Interviewer: The target is the RNase H type-2 domain of ribonuclease HIII from Enterococcus faecalis: WSVIGSDEVGNGSYFGPVTVCAAYVDKSMISKLKSLGVRDSKELTDPQIIQLSHVIKELIPYKLLIVEPKKYNEIQPNYNAVHMKVALHNQAIYLLLQELAPTKPEGILIDQFTPENNYRKYVRNEKNQVTEKLFFVTKGEQYHVAVAAASIISRAAFLEELDKESAELGFSVPSGAGSKSDQVAARILKKGGLDLLANYAKLHFANTQKAQKLL

The starting design is a 93-residue minibinder: GIAEILAEQRSIIARLVKLIDENEKGDDPNYQEKFDKLTDDFDDLVNQLIEAGAGKAKELEKALFKLSTAYAPDFKKLLEAVAKALDAVEAAQ

Here is the predicted structure of the unmutated complex.
């Protein structure tokens, strides 16, 4: 099947962006992508993710959306985490469909992150809504290589943006939302306050308050 | 039915209380994902209450939205507001 697959990365990480990718895999490309090692991104190392993302981007159409922390913090009061992901999936798929026209995918698969009714509730707020049938699948990377491709591209973009944050700050910025994130956030707060931290982290996370208590 | 939805929502509130309390005292690298999952599951149940015509379900939805977009200092206070809004839905049945 020729499929658009869509997946997101970074919504659960204090530092770094939220990334969403929609990727189109024509049925003639499926075997080639599998032979290159495109598979469940959880089975790949960070260097493999970055390398494979570059290869995939040369072979298939895709749309990648990156919401950096500064923009995230501006929209977050009006978009809870799930609503933001719905908006990004819808936009990435919408833009990819426009690029593919008049070619139509035989299926559009989203790696499920919310109940379908919540997806439909939130997508109603979007100016440009995908009208084609959407399929919400669990473990979508194992279901179709298009979702795995989207996952790899999204994760590579997340890792690259974290590296950019680390380079700008001059020290390593962790992924996730654990105590290492609290410690790094406290370091940033000492350097430049909430204004500086807002460029690198999702401020509404509990990590912000925990970091403030470390000062 | 409505009663079953309300029971599940109370279970989710209890799990949110525990999650928030544990995160204040410990380190859970998956805290935000768990918080978002629980509030999203609660929201799906709110949609079911609205579809069933349960009174005061829209007020519950608004309370949940405030919790789901809150900063950490306000989590407990806003979760209590969600619990009170749920009590109001139950009383309206």
């Amino acid at each position: 099947w020729s499929v658009i697959g869509s997946d997101e990365v970074g919504n659960g990480s204090y530092f770094g962006p939220v990334t969403v990718c929609a990727a189109y895999v024509d049925k003639s490309m499926i075997s080639k992508l599998k032979s290159l090692g495109v598979r469940d991104s959880k089975e790949l190392t960070d260097p493999q993710i970055i390398q494979l993302s570059h290869v995939i981007k040369e072979l298939i159409p895709y749309k990648l959306l990156i919401v950096e922390p500064k923009k995230y913090n501006e929209i977050q009061p009006n978009y809870n985490a799930v609503h933001m992901k719905v908006a990004l999936h819808n936009q990435a798929i919408y833009l990819l469909l426009q690029e593919l026209a008049p070619t139509k995918p035989e299926g559009i698969l989203i790696d499920q992150f919310t109940p379908e009714n919540n997806y439909r509730k939130y997508v109603r707020n979007e100016k440009n809504q995908v009208t084609e049938k959407l399929f919400f699948v669990t473990k979508g990377e194992q279901y179709h290589v298009a979702v795995a491709a989207a996952s790899i591209i999204s994760r590579a973009a997340f890792l690259e943006e974290l590296d950019k944050e680390s380079a700008e700050l001059g020290f390593s910025v962790p992924s996730g939302a654990g105590s290492k994130s609290d410690q790094v956030a406290a370091r940033i707060l000492k350097k430049g306050g909430l204004d500086l931290l807002a460029n690198y982290a999702k401020l509404h996370f509990a990590n912000t308050q925990k970091a403030q208590k470390l000062l | 039915g409505i009663a079953e939805i309300l029971a599940e929502q109370r279970s989710i509130i209890a799990r949110l209380v525990k999650l928030i309390d544990e995160n204040e005292k410990g380190d859970d690298p998956n805290y935000q994902e768990k918080f978002d999952k629980l509030t999203d599951d609660f929201d799906d149940l709110v949609n079911q209450l609205i579809e069933a015509g349960a009174g005061k379900a829209k007020e519950l939805e608004k309370a949940l939205f405030k919790l789901s977009t809150a900063y950490a200092p306000d989590f407990k206070k806003l979760l209590e507001a969600v619990a009170k809004a749920l009590d109001a839905v139950e009383a309206a049945q």

Designer: All structures and shifts in binding here are computed predictions, not measurements.

Interviewer: Can a variant with the binder changes P29→I, D40→Y and Y71→I out-bind the starting design?

Designer: No, it is predicted to fall far short. Binder D40, on helix 2, originally hydrogen-bonds to target T114 and N118, loop residue Y71 rests against target L203 and H204, and P29 only grazes the surface. The variant has no reliable bound structure, so the cause is unclear.

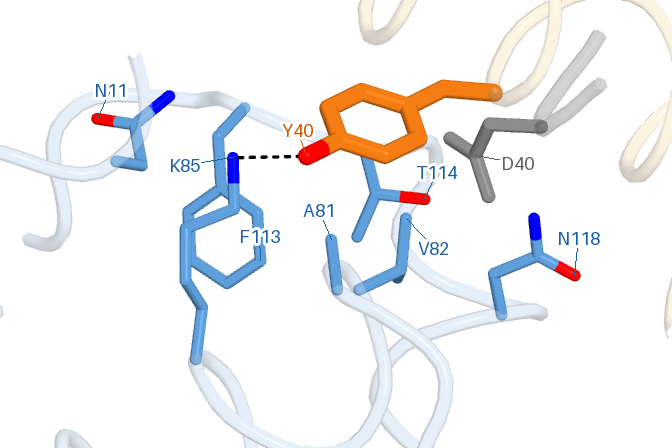
D40→Y near target V82, T114 and N118, with the old side chain gray, the new one orange and target residues blue. Only one of the repeated predictions is pictured each time, with dashes for its possible hydrogen bonds; the discussion ignores those that don't recur across predictions.

Interviewer: Does combining N23→K, Q32→I, N47→E and A72→I sacrifice binding strength?

Designer: Yes, much predicted strength is sacrificed, and the binder cannot be placed with confidence. In the starting design, N23 hydrogen-bonds to target K210, and N47 to target N118 and K121. A new lysine facing target K210 might be repelled, but that is only an inference.

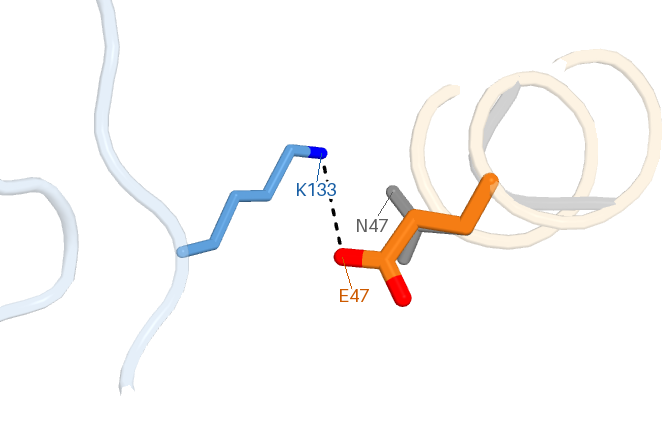
N47→E and target K133, with the old binder laid onto the new pose.

Interviewer: What happens to binding when the binder carries D40→P, D44→H and T69→Q?

Designer: Predicted binding deteriorates sharply, with no dependable complex to inspect. Binder D44 and T69 ordinarily touch target P115 and P77, respectively. Proline lacks a backbone amide hydrogen, so at position 40 it may distort helix 2 where it meets the target.

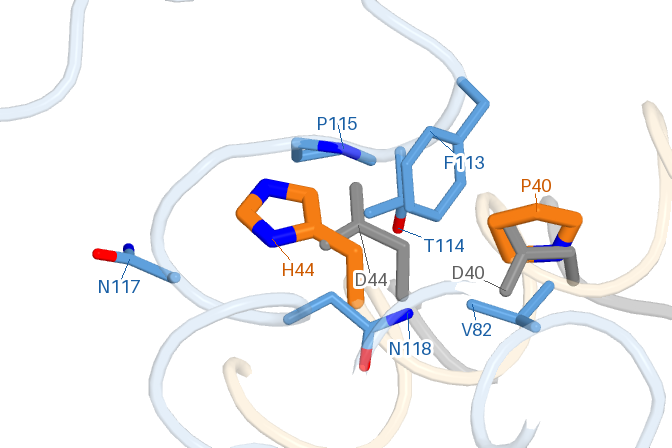
D40→P and D44→H near target T114, P115 and N118.

Interviewer: Does the Y31→H variant bind more tightly than the starting design?

Designer: Yes, more tightly in the prediction, and it becomes the current lead. On helix 2, the tyrosine touches just target A206. Histidine nestles against target A177, F205 and A206, hydrogen-bonding to the A177 backbone and to N207. Its smaller ring, with nitrogens that can donate or accept hydrogen bonds, seems to fit this site better.

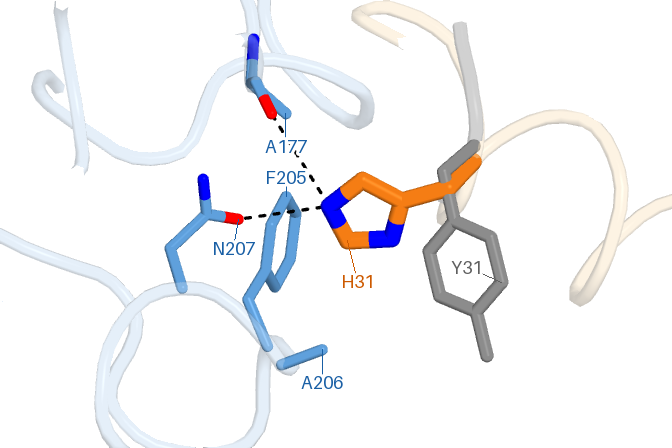
Y31→H among target A177, F205, A206 and N207.

Interviewer: Consider N23→D, H31→Y, E33→Q and D40→V. Do they raise, lower or preserve binding?

Designer: They lower predicted binding greatly. Binder D23 forms a salt bridge with target K210, but the restored tyrosine again reaches only target A206. Binder V40 lies against target V82 and T114 without aspartate's side-chain hydrogen bonds, and the binder loop at G26 and D27 loses contacts too.

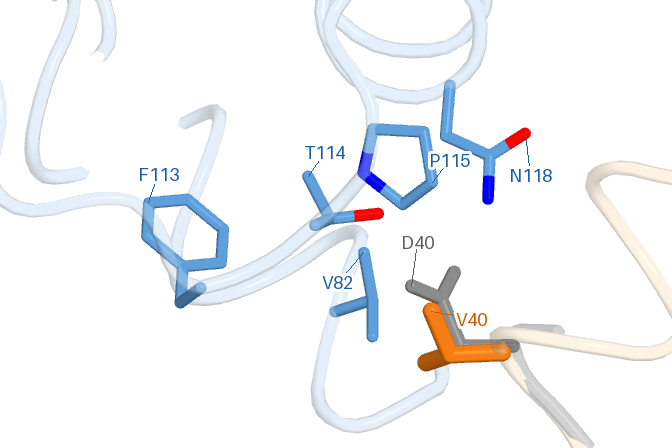
D40→V beside target V82, T114 and N118.

Interviewer: Is the variant with D28→F, Q32→W, A70→F and Y71→S a weaker or stronger partner?

Designer: Much weaker, the prediction suggests. Binder W32 adds contact with target A206 and F70 leans on target H204, while F28 remains peripheral. However, S71 lets go of target L203 and H204, and binder P29 and H31 lose their hydrogen bonds to target A177. The new aromatic contacts apparently cannot compensate.

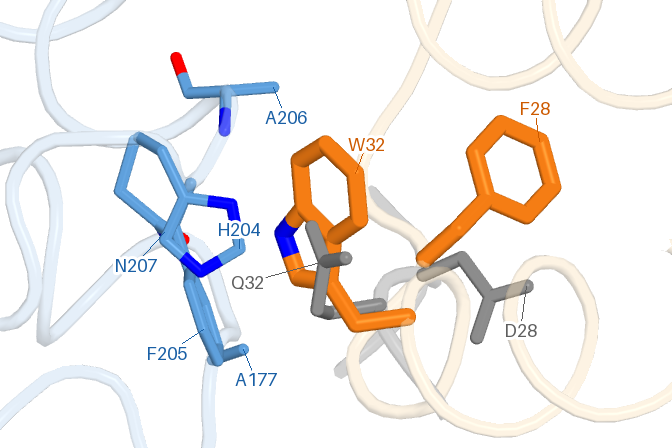
Q32→W and D28→F near target A177, F205 and A206.

Interviewer: Can the variant with A3→P, D44→Y and Y71→N out-bind the current lead?

Designer: No, it is predicted to fall short. Binder Y44 extends from target P115 to N117 and N118, but N71 keeps only target H204, and binder G26 and D27 lose contacts. P3 lies away from the interface, though proline could unsettle helix 1.

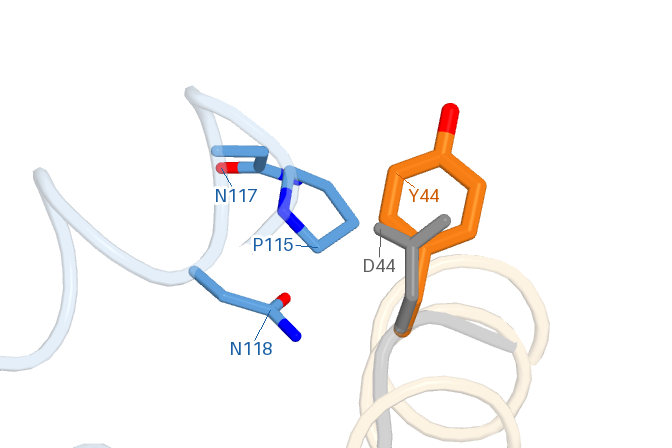
D44→Y beside target P115, N117 and N118.

Interviewer: Do N23→H, P29→E and Q32→M sacrifice binding strength?

Designer: No, predicted strength is roughly preserved, and the current lead stays. Binder E29 adds hydrogen bonds to the backbone of target A177 and G178, and M32 still touches target F205. Meanwhile H23 trades hydrogen bonding to target K210 for packing, and H31 loses target A177. The gains and losses may cancel.

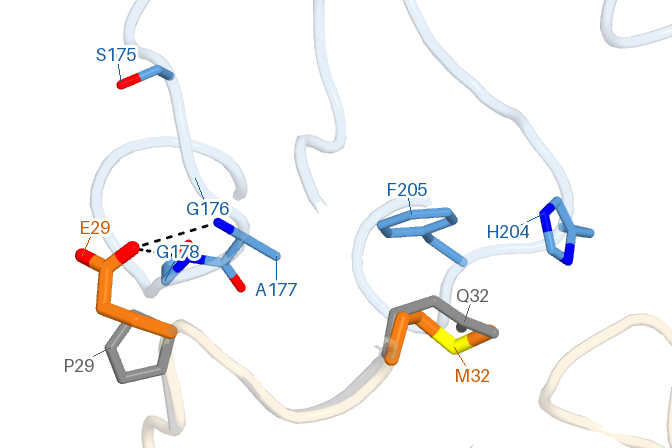
P29→E and Q32→M near target A177, G178 and F205.

Interviewer: What happens to binding with N23→E, P29→L and H31→F?

Designer: It is expected to deteriorate. Binder E23 makes a salt bridge with target K210, but L29 loses the backbone hydrogen bond to target A177. F31, whose ring lacks histidine's nitrogens, finds no lasting contact. Binder D27 also pairs with target K210, yet sits near the like charge of target D182.

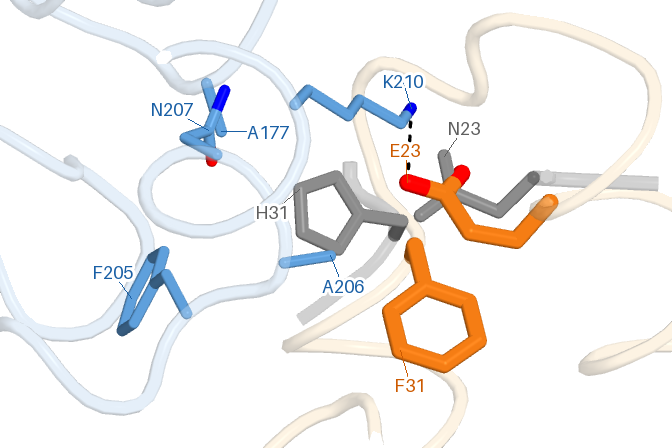
N23→E and H31→F near target A177, N207 and K210.

Interviewer: Does the variant with E33→H, F65→V and T69→M bind more tightly than the current lead?

Designer: No, far less tightly, as modelled. Binder H33 loses target G12, and on helix 3 the short V65 no longer reaches target N78. M69 keeps its backbone hydrogen bond to target Q76 but shifts from target P77 toward N78 and Y79. Binder H31 also loses contacts, suggesting a wider disturbance.

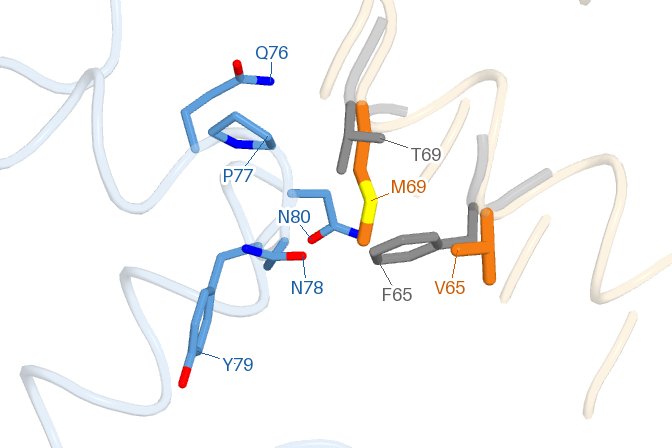
T69→M and F65→V along target Q76 through N80.

Interviewer: Consider D40→T, D44→S and N47→L. Is binding raised, lowered or preserved?

Designer: Predicted binding is about preserved, so the current lead stands. Binder T40 retains target V82 but gives up its hydrogen bonds, S44 touches target P115 and N118, and L47 replaces hydrogen bonding with packing against target N117, N118 and K121. Binder D43 picks up a hydrogen bond to target N118, perhaps offsetting losses here and at binder H31.

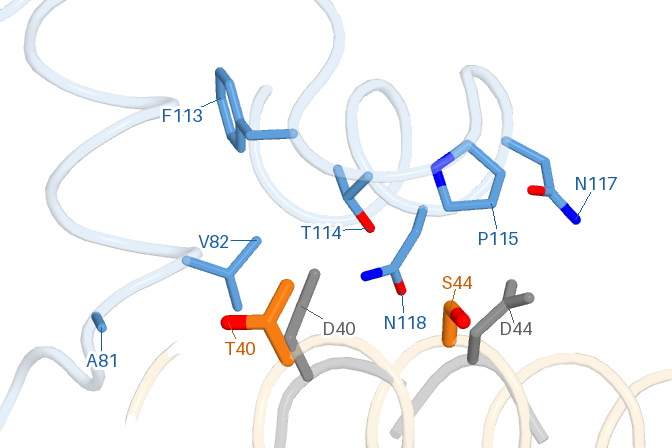
D40→T and D44→S near target V82, P115 and N118.

Interviewer: Do H31→Y, D40→T, A52→R and G55→P make a weaker or stronger partner?

Designer: A far weaker one, by prediction. Binder Y31 keeps only target A206, and T40 only target V82. Neither R52 nor P55 engages the target, though they could affect the fold. Binder D43 also loses its salt bridge to target K121, so no single change can take the blame.

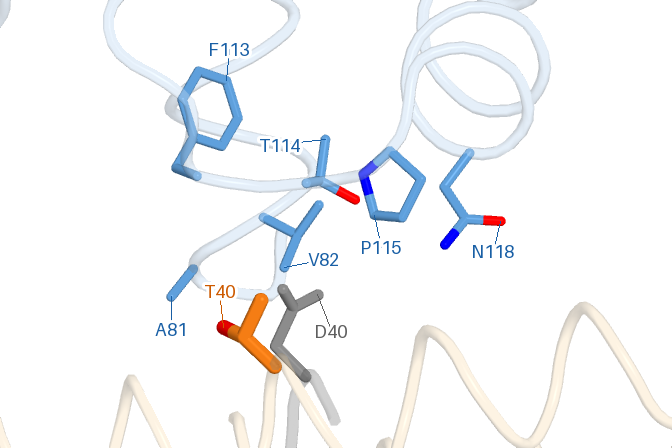
D40→T near target V82, T114 and N118.

Interviewer: Can the variant with N23→V, E33→D, S68→Q and Y71→N out-bind the current lead?

Designer: Yes, by a slight predicted margin, and all these changes join H31 in the current lead. Binder V23 keeps the backbone hydrogen bond to target K210, and Q68 hydrogen-bonds to target N80 as serine does. D33 only skims target N11 and G12, and N71 retains target H204 but not L203. These contacts don't explain the gain.

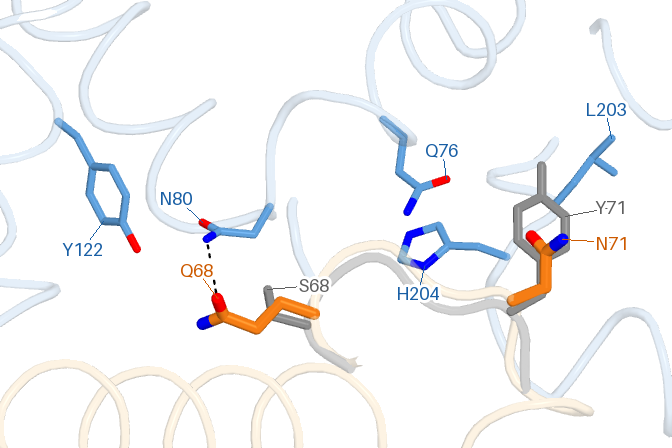
S68→Q and Y71→N near target N80, L203 and H204.

Interviewer: Does D27→L sacrifice binding strength?

Designer: Yes, predicted strength is sacrificed. The binder's loop aspartate sits against target G178 and S179, hydrogen-bonding to both the backbone and side chain of that serine. Leucine's side chain can make neither bond and finds no stable contact. As this change comes alone, it suggests that the site favors a polar partner.

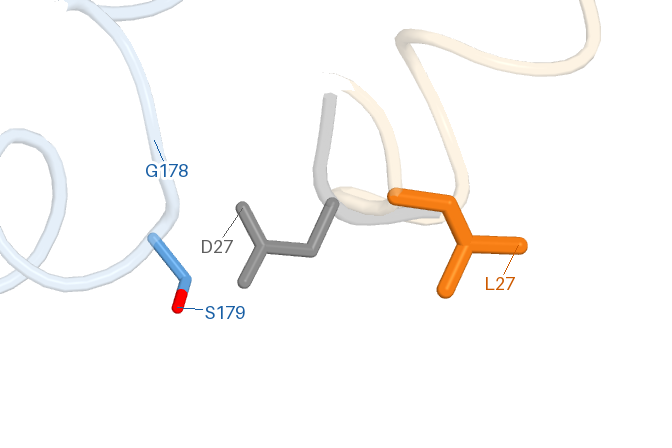
D27→L beside target G178 and S179.

Interviewer: What happens when the binder carries D33→T, D40→V, D43→E and N47→T?

Designer: Binding is predicted to deteriorate. Binder E43 preserves the links to target K121 and Y122, and T33 remains marginal. But V40 loses the hydrogen bonds to target T114 and N118, and T47 bonds to target N118 without reaching K121. A thinner polar network along helix 2 may be responsible.

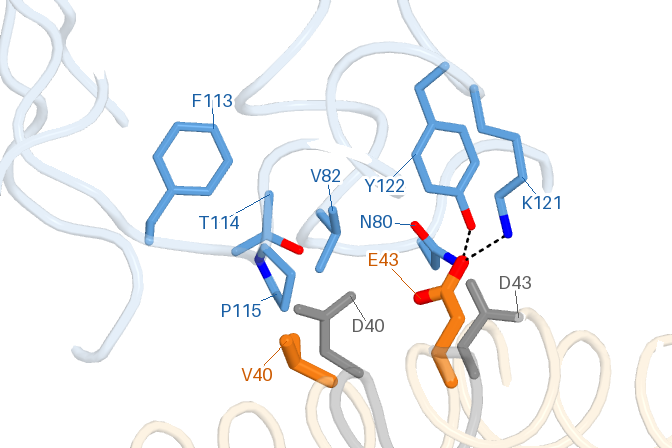
D40→V and D43→E near target V82, T114, K121 and Y122.

Interviewer: Does the variant with D40→K, F65→E, Q68→T and P73→L bind more tightly than the current lead?

Designer: No, far less tightly in the prediction, with no trustworthy bound arrangement. In the current lead, these positions touch target V82, N78, N80 and Q209, respectively. Reversing one charge and replacing an aromatic ring with an acid could both matter, but their effects cannot be separated.

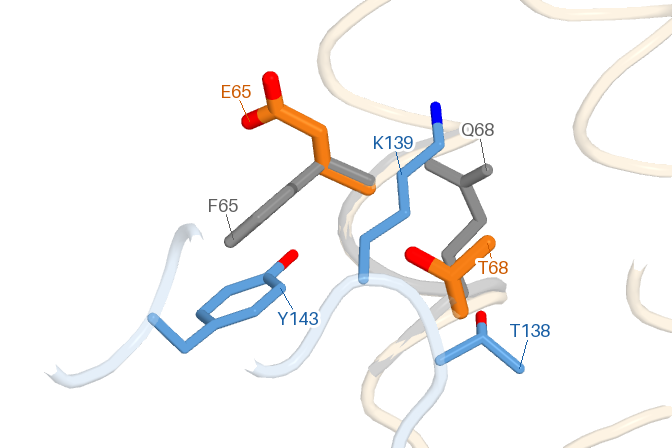
Q68→T and F65→E with target T138, K139 and Y143, the old binder laid onto the new pose.

Interviewer: Consider D33→E, D40→T, D44→Y and Q68→D. Do they raise, lower or preserve binding?

Designer: They lower computed binding. Binder E33 regains target G12 and Y44 covers target P115 and N118, but T40 sheds aspartate's hydrogen bonds and D68 no longer hydrogen-bonds to target N80. Binder H31 also slips away from target F205 and A206. These losses may outweigh the added packing.

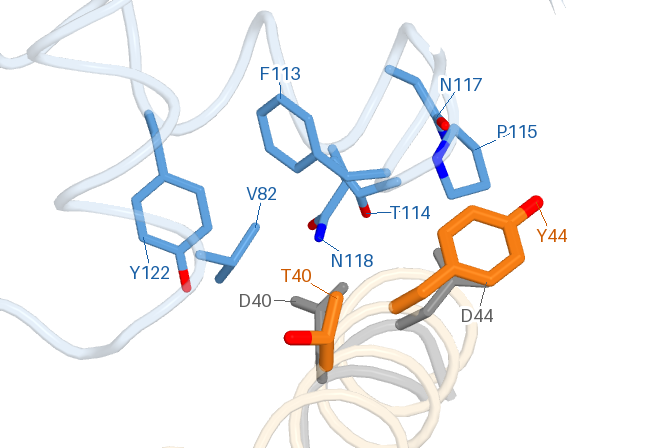
D40→T and D44→Y near target V82, P115 and N118.

Interviewer: Is the variant with V23→E, P29→V and D40→H a weaker or stronger partner?

Designer: Much weaker, according to the prediction, and its placement is uncertain. In the current lead, V23 and P29 use their backbones to hydrogen-bond to target K210 and A177. Histidine may be too bulky for binder position 40, which would fit the tyrosine and lysine variants, though none isolates that change.

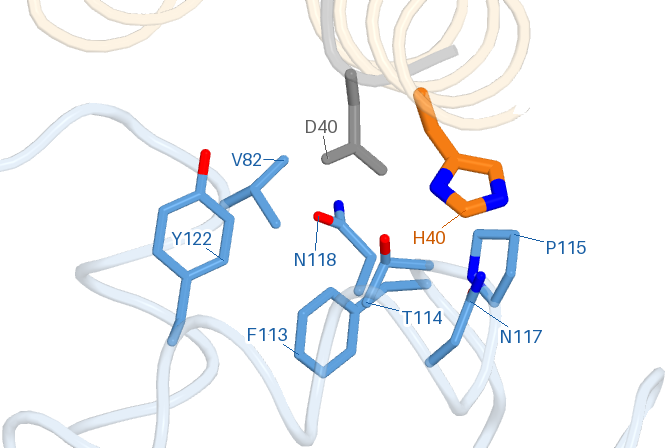
D40→H near target V82, T114 and N118.

Interviewer: Can the variant with D40→T, N47→L and F75→W out-bind the current lead?

Designer: Yes, it is predicted to edge ahead, becoming the current lead. Binder T40 keeps target V82 while L47 spreads across target N117, N118 and K121. Both give up hydrogen bonds, but binder D43 gains one to target N118. W75, on helix 4, makes no lasting target contact, and binder H31 loses target F205 and N207, so the source of the slight gain is unclear.

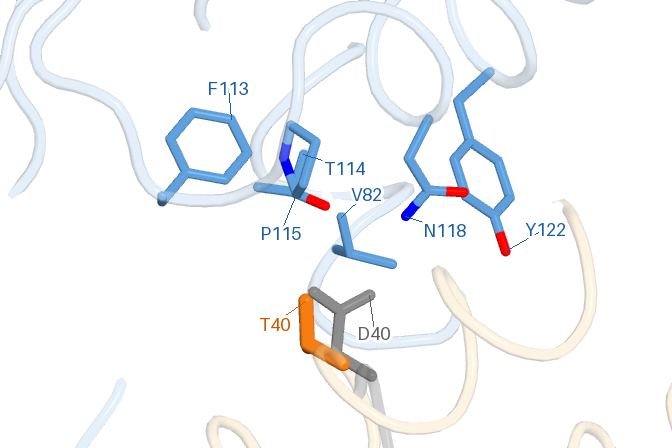
D40→T near target V82, N118 and Y122.

Interviewer: Which design is best overall?

Designer: That variant, which is predicted to bind far better than the start. It carries N23→V, Y31→H, E33→D, D40→T, N47→L, S68→Q, Y71→N and F75→W: GIAEILAEQRSIIARLVKLIDEVEKGDDPNHQDKFDKLTTDFDDLVLQLIEAGAGKAKELEKALFKLQTANAPDWKKLLEAVAKALDAVEAAQ

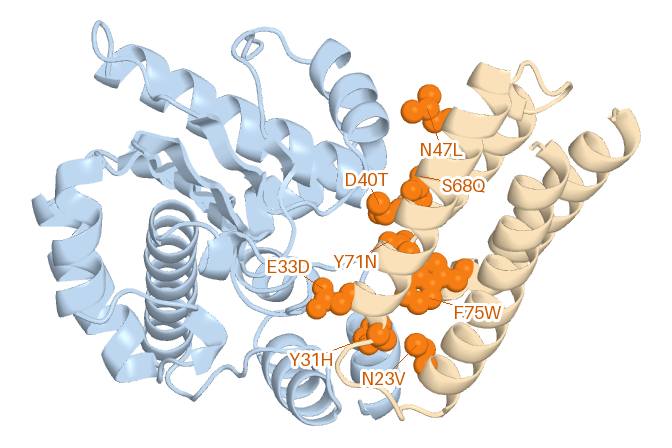
The final complex, with the target pale blue, the binder pale orange and side chains that differ from the start as orange spheres.

Interviewer: What does this target want from a binder?

Designer: The predictions most clearly favor histidine at binder position 31, beside target A177 and A206, and aspartate over leucine at binder position 27, near target S179. Both preferences come from single changes, although the final model lacks their earlier hydrogen bonds, so those bonds may not be the whole explanation.

Along helix 2, they favor an acid at position 43 facing target K121 and Y122, and a compact polar residue at 40 against target V82: either aspartate, or threonine accompanied by leucine at 47. On helix 3, the favored designs keep E61 paired with target K121, aromatic F65 against target N78, serine or glutamine at 68 hydrogen-bonding to target N80, and T69 beside target Q76 and P77.

They disfavor tyrosine or phenylalanine at binder position 31, bulky residues or proline at 40, and removing the ring at 65, though most of that evidence comes from combined changes. Extra aromatic packing or a new salt bridge does not reliably improve predicted binding when established contacts are lost alongside it.